# Fitting a minibinder to a Deinococcus PRC-barrel protein

A tryptophan stands out in one loop of this target, a PRC-barrel domain-containing protein from Deinococcus. Prolines, an alanine and an arginine follow it, and the neighboring strands offer a largely hydrophobic surface to a 63-residue helical minibinder. All structures and binding effects described here come from computation, not measurement.

Target sequence: MTPAPPRPGGLRLRVTAVLGLRLTRSVFRIGQVTGLVYDHALHRVTHLRVTLAGGEGSLAVPLSSVDFQALNRDELRLRTWPRAPQTPGDGLPLDGLMVKADEGDGVAFVHDAWFEPGSGDITSYELGALPRRASRTGTVSVPAQVLECRDGHLFAPRLLIARLTAVLAGGLGAPALP

Starting binder: MTDEELERAFRRFLRENGAERMSPAARVYLVFRLAHEQNLSDEEFQFLFERALDGRFALEEEQ

Modelled complex:
């Protein structure tokens, strides 16, 4: 029995739409979002990586401390004082994660992802081809739960591999996988 | 709490946590921690945040 997936009608954000936004509190700027921090095993964004105003370092700010409901086109707001924001730390970046076949070779890389800001849950990955020279355009969107994360790598099931390879090699007509 | 009292409390907090060599990010972490623990106002937080970034805390003048 499979639990129902989250409904697609909730607020979703693309990772790249969050990059570059200012993080503010009241009337002053804390910094700028320069990355996201992930728990790859759970397909979850946990923190925003924020480069501090003045450019002298960064911290990881938990999503729970950030107000996404009042987005404007260039700001996120700090809702609460985070209990323990991390010093600049070791969240692995999402971009560049390789998607591998069970047999071990990479078949794609993560280009972008969609997430729900309230939970941090990644709902889908946008995958690009490997090697990039073989396919210069196009990504394919796959639901996050069809990939497994192990040891910092994403793994695609065998049934998906041929489809990903064909679509990413420039085949047309296949919709993003739901 | 006045700005002077707040700055002195923060400087003691930095010394108690070994902050003489902290990066700006580490000092800002302590400002967030203090803001959470003491429920600082936005103005109090901004005051400390800006000074933590600047990195020029006189931790206590010697005689």
């Amino acid at each position: 029995m499979t639990p129902a997936p989250p409904r697609p009608g909730g607020l979703r954000l693309r990772v790249t739409a969050v990059l570059g936004l200012r993080l503010t509190r009241s009337v002053f700027r804390i910094g700028q979002v320069t990355g996201l921090v992930y728990d790859h095993a759970l397909h979850r964004v946990t923190h925003l990586r924020v480069t501090l105003a003045g450019g002298e370092g960064s911290l990881a700010v938990p999503l729970s401390s950030v107000d996404f409901q009042a987005l404007n086109r260039d700001e996120l707001r700090l809702r609460t004082w985070p209990r323990a924001p991390q010093t600049p730390g070791d969240g692995l970046p999402l971009d560049g994660l390789m998607v591998k076949a069970d047999e071990g070779d990479g078949v794609a890389f993560v280009h972008d992802a969609w997430f729900e800001p309230g939970s941090g849950d990644i709902t889908s990955y946008e995958l690009g081809a490997l090697p990039r020279r073989a396919s210069r355009t196009g990504t394919v969107s796959v639901p996050a739960q069809v990939l497994e994360c192990r040891d910092g790598h994403l793994f695609a099931p065998r049934l998906l591999i041929a489809r990903l390879t064909a679509v990413l090699a420039g085949g047309l007509g296949a919709p993003a996988l739901p | 709490m006045t700005d002077e009292e707040l700055e002195r409390a923060f400087r003691r907090f930095l010394r108690e946590n070994g902050a003489e060599r902290m990066s700006p990010a580490a000092r800002v972490y302590l400002v967030f921690r203090l803001a959470h623990e003491q429920n600082l106002s936005d103005e109090e937080f901004q005051f400390l945040f800006e000074r933590a970034l600047d990195g020029r805390f006189a931790l206590e003048e010697e005689q």

The binder's second helix lies against the target's W81 loop and strand residues L52, L59 and L78. Its third helix covers target R25, F28 and I30. Every replacement is in the binder, and each mutant is built from and compared with the current lead, initially the starting design.

## The loop between the contact helices

L40M alters a binder loop residue that forms a backbone hydrogen bond with target W81. Predicted affinity is essentially unchanged, so L40 stays. Methionine keeps the hydrogen bond, as expected of an interaction that does not use the binder's side chain.

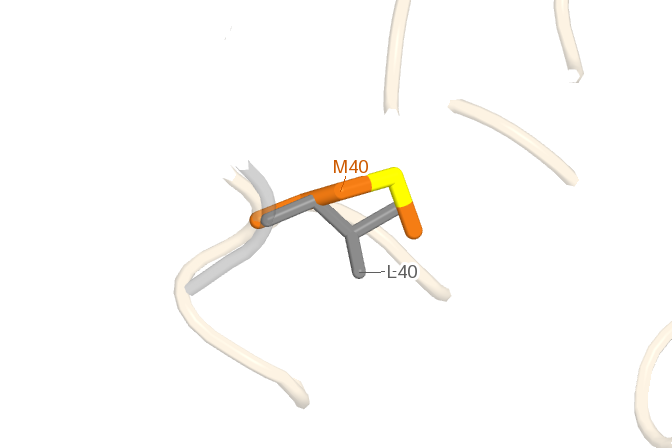
L40M, with the old side chain in gray and the new one in orange; target residues, blue in these close-ups, are too distant to be drawn here. Here and below, any dashes link polar atoms that lie close in one sampled model; the text goes by what most predictions agree on, which may be fewer bonds.

## The second helix and the target's leucines

V28F+F32L+Q46H changes residues on both contact helices. Binder V28 rests on target L52 and L59, F32 sits among L59, L78, W81 and P82, and Q46 touches F28. The mutant ranks lower and is set aside. The model cannot place it reliably on the target. Added bulk at position 28 or the missing ring at 32 could spoil the fit, but the effects cannot be separated.

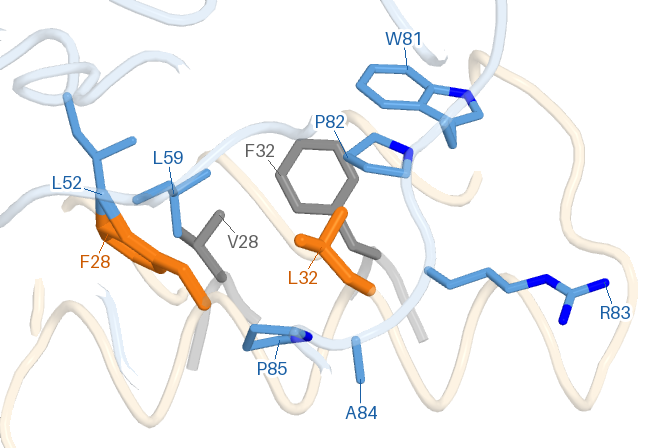
V28F and F32L near target L52, L59 and the loop from W81 to P85.

F32E changes only the phenylalanine that lies among target L59, L78, W81 and P82. Predicted affinity falls, and F32 is retained. No dependable binding arrangement emerges, probably because a carboxylate is costly to bury among nonpolar groups and cannot replace the ring's packing.

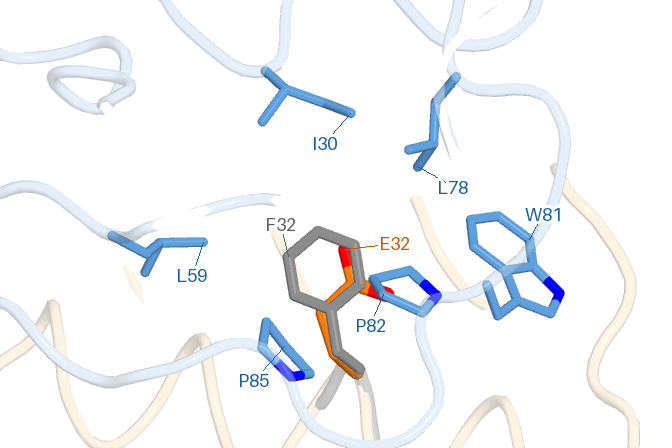
F32E laid onto the earlier design's pose, near target L59, L78, W81 and P82.

F32W puts a larger aromatic ring into that same hydrophobic pocket. This mutant is a poorer predicted binder, and the current lead stands. Its placement is also uncertain. Aromatic character alone seems insufficient: the pocket may have room for a phenyl ring but not an indole.

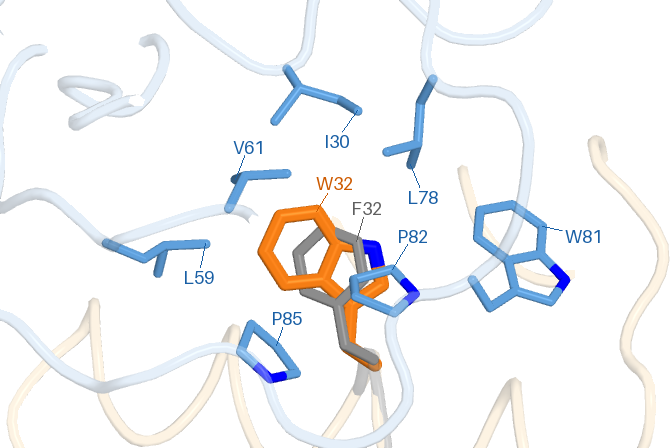
F32W laid onto the earlier design's pose, near target I30, L59, V61, L78, W81 and P82.

## Along the tryptophan loop

Y29W replaces a binder tyrosine that lies on target A84, P85 and T87. Predicted affinity rises sharply, and the mutant becomes the current lead. W29 keeps A84 and P85, gives up T87, and reaches L59, A60, P82 and R83. The broader ring appears to bridge the target's strand and loop, covering nonpolar surface that tyrosine leaves open. The same side chain can thus fare very differently just one helical turn apart.

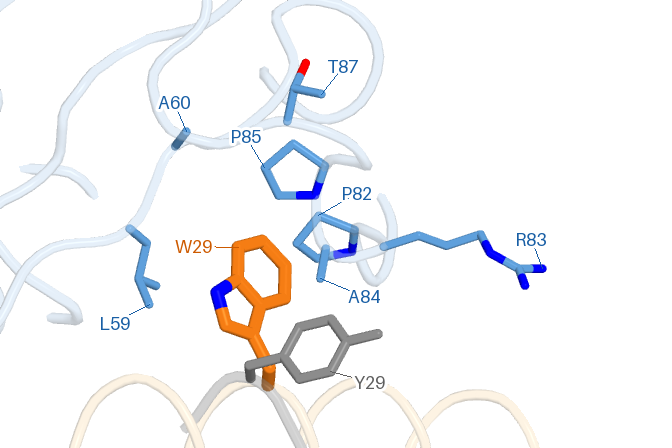
Y29W beside target L59, A60, P82, R83, A84, P85 and T87.

In A35V+H36R+L53I, binder A35 and H36 both touch target W81 in the current lead, while L53 meets L52 and A53. The combination ranks higher, and all three replacements are carried forward. V35 stays on W81. R36 lies against W81 and R83 and forms hydrogen bonds to the backbone of W81 and P82. I53 keeps only A53, and binder F45 gains contact with target R25.

Arginine's long reach and hydrogen-bond donors suit exposed backbone carbonyls, which may outweigh its closeness to the like-charged target R83. Still, no replacement in this group can be credited individually.

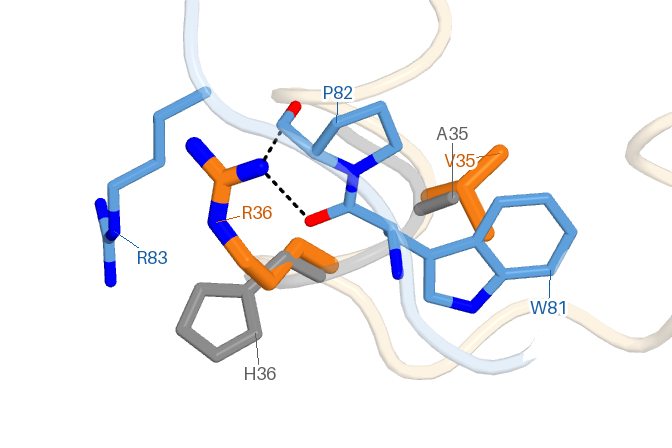
A35V and H36R beside target W81, P82 and R83.

## The start of the second helix

P24A removes a binder proline that only grazes target L52 and E56. It is predicted to be tolerated, with no clear gain, and P24 remains. Alanine makes the same faint contacts, suggesting that this edge position contributes little.

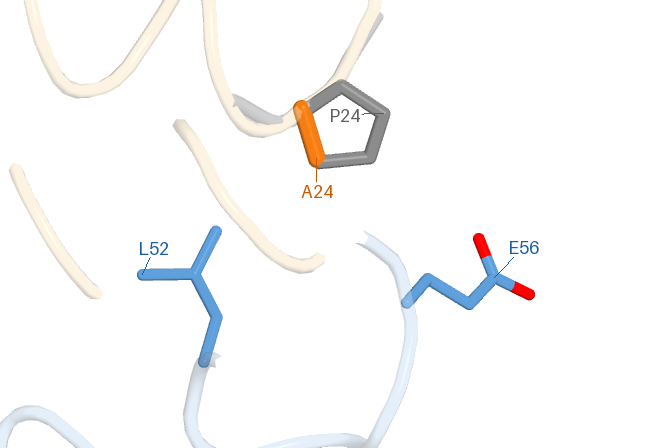
P24A near target L52 and E56.

## Across both contact helices

W29V+F45D+E50L alters the binder tryptophan spanning target L59, A60 and the loop, the phenylalanine lying on R25, F28, I30 and W81, and a glutamate touching F28. The combination is expected to reduce affinity greatly and is dropped. The model finds no convincing complex. Valine probably covers too little surface, and aspartate brings charge to a mostly hydrophobic patch, though the share of each replacement is unknown.

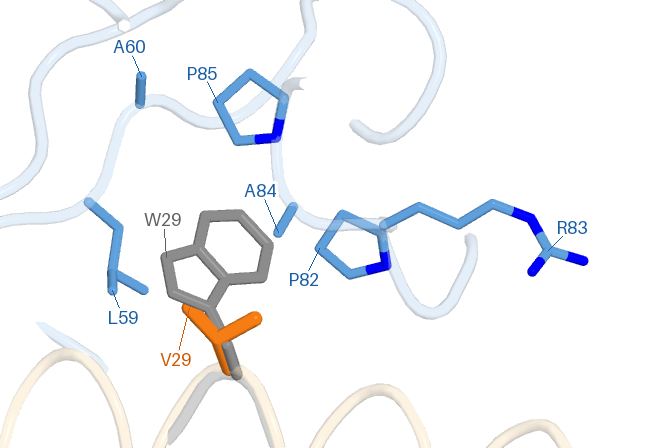
W29V laid onto the earlier design's pose, near target L59, A60 and P82 through P85.

## The outer helices and the rim

E7Y changes a glutamate in the binder's first helix that has no consistent contact with the target. The mutant ranks about level with the current lead and is not adopted. Tyrosine makes no steady contact either, so its ring presumably has nothing on the target to cover.

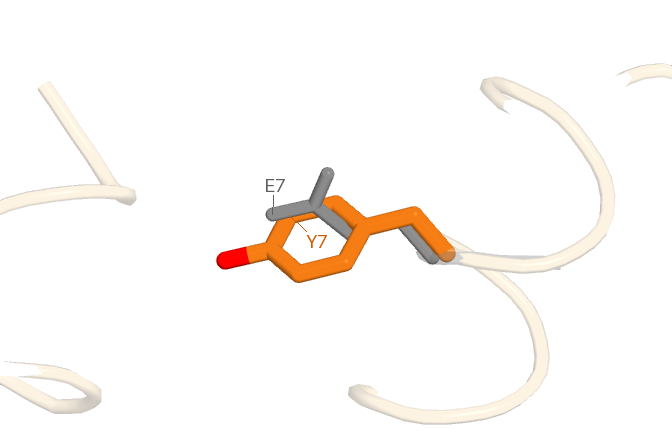
E7Y, with no target residue close enough to be drawn.

E62D shortens an acidic side chain in the binder's fourth helix, also without a lasting target contact. Predicted affinity holds steady, and E62 is kept. Aspartate preserves the charge and likewise stays out of the interface.

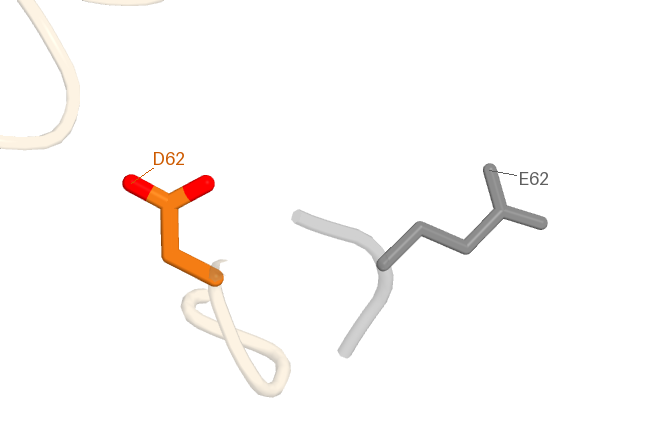
E62D, with the old binder laid onto the new pose and no target residue near enough to show.

Q46E adds a charge where the binder's glutamine leans on target F28. The replacement is predicted to be neutral, leaving the current lead as it is. Glutamate still touches F28, perhaps because the similarly shaped side chain can rest on the ring with its tip in solvent.

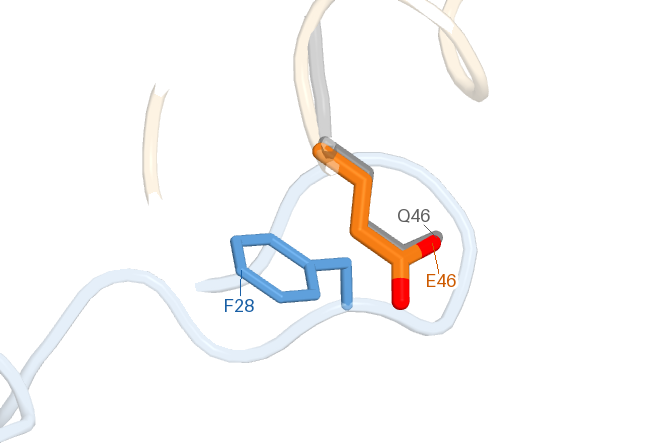
Q46E beside target F28.

F10L+M22L+R33D+G55P changes binder residues in the first helix, the second helix and two loops, none in steady contact with the target. The mutant is a better predicted binder and becomes the current lead, with all four replacements. L10 and L22 remain off the interface, while D33 brushes target R83 and P55 brushes E56.

Such faint contacts do not explain the gain. Trading a positive charge for a negative one near R83 might help, as might a stiffer loop with proline, but neither is tested alone.

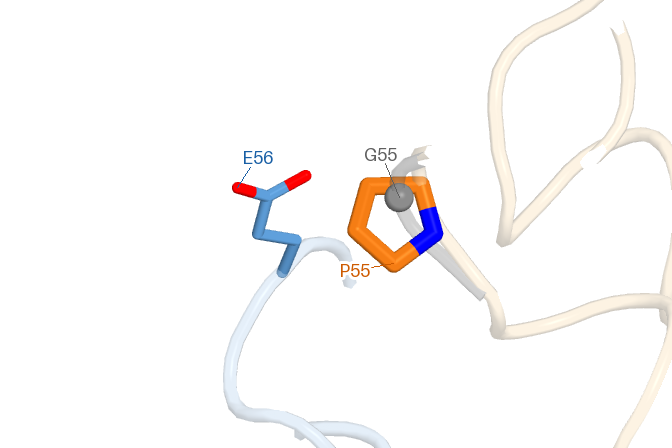
G55P near target E56.

## The aromatic center of the interface

F32W+V35T+Q46E combines replacements at the binder phenylalanine in the leucine-lined pocket, the valine on target W81 and the glutamine on target F28. It ranks far lower and is not kept. No reliable pose is found. Earlier, F32W alone ranks lower and Q46E alone is neutral, so the larger ring is a likely contributor. Threonine's hydroxyl against W81 may add to the cost.

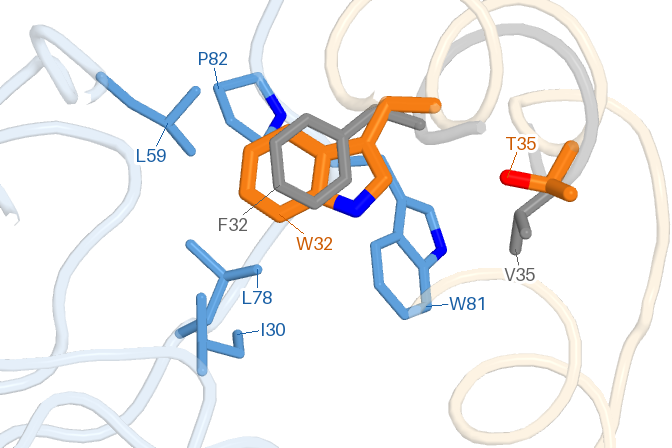
F32W and V35T laid onto the earlier design's pose, near target I30, L59, L78, W81 and P82.

F32N+R36K+F49S changes the same pocket residue, the binder arginine bonded to the target's loop backbone, and the phenylalanine covering target F28, I30 and L52. The set is predicted to be severely damaging, and the current lead is unchanged. The model cannot settle on a bound position. Small polar residues probably leave both hydrophobic patches unfilled, and lysine may not reproduce arginine's hydrogen bonds.

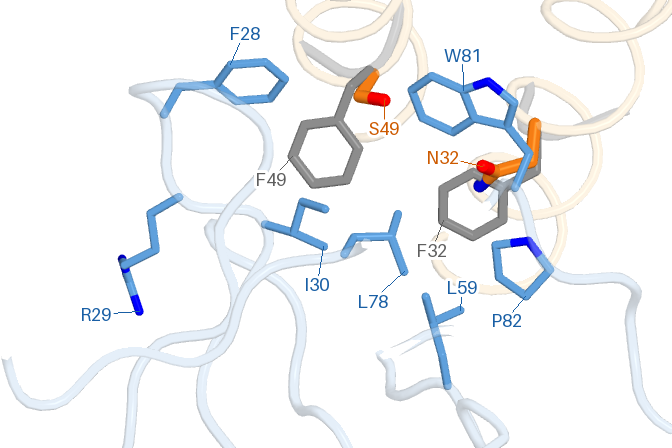
F32N and F49S laid onto the earlier design's pose, near target F28, I30, L59, L78, W81 and P82.

V28E+F32W+V35T+F45A replaces binder V28 on target L52 and L59, along with F32, V35 and F45, which surround target W81. Predicted affinity falls steeply, so this mutant is set aside. Its placement is unreliable. A charge beside leucines, an oversized ring, a hydroxyl on W81 and a gap left by alanine are all plausible causes.

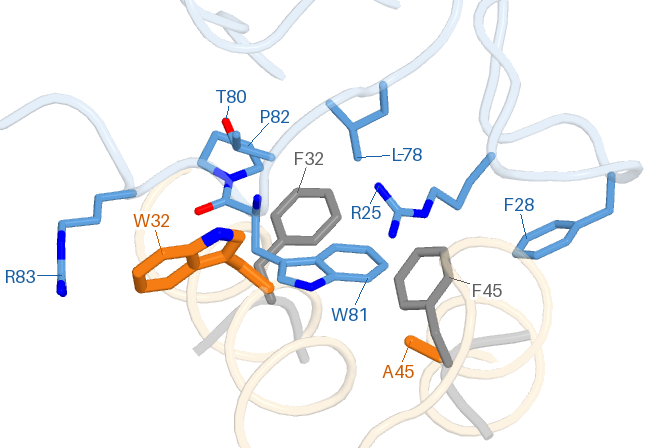
F32W and F45A laid onto the earlier design's pose, near target R25, F28, L78, W81, P82 and R83.

## What this target wants from a binder

The best design overall carries F10L+M22L+Y29W+R33D+A35V+H36R+L53I+G55P. It ranks far above the starting binder, and its interface is modelled with confidence.

Final binder: MTDEELERALRRFLRENGAERLSPAARVWLVFDLVREQNLSDEEFQFLFERAIDPRFALEEEQ

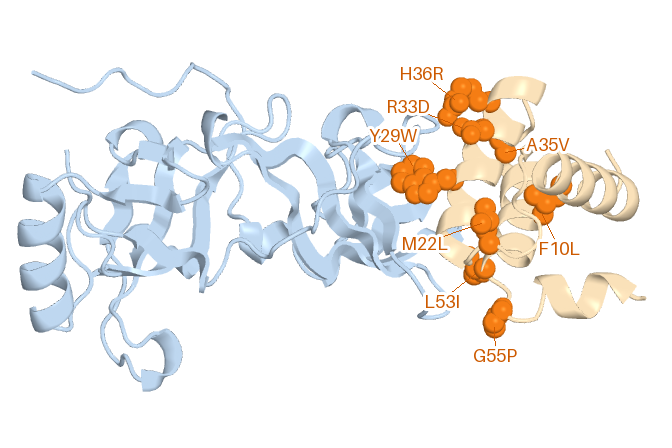
The whole final complex, with the target in pale blue, the binder in pale orange and side chains that differ from the start as orange spheres.

The predictions favor a hydrophobic face with closely fitted aromatic rings. Binder position 29 prefers tryptophan to tyrosine, bridging target L59 and A60 to the loop, and this is the clearest individual gain. Position 32 prefers phenylalanine to both glutamate and tryptophan. Binder F45 and F49 cover target F28 and I30, while V28, V35 and I53 supply compact nonpolar packing, although these positions are only ever varied in groups.

Polar interactions fit around this core. Binder R36 bonds to the backbone of target W81 and P82, and binder D42, never varied, forms a salt bridge with target R25. The replacements tried at positions 7, 24, 40 and 62, and glutamate at 46, make little predicted difference.

The predictions argue against charge or extra bulk at position 32, and against combinations that trade the rings at 29, 32, 45 or 49 for small or polar side chains.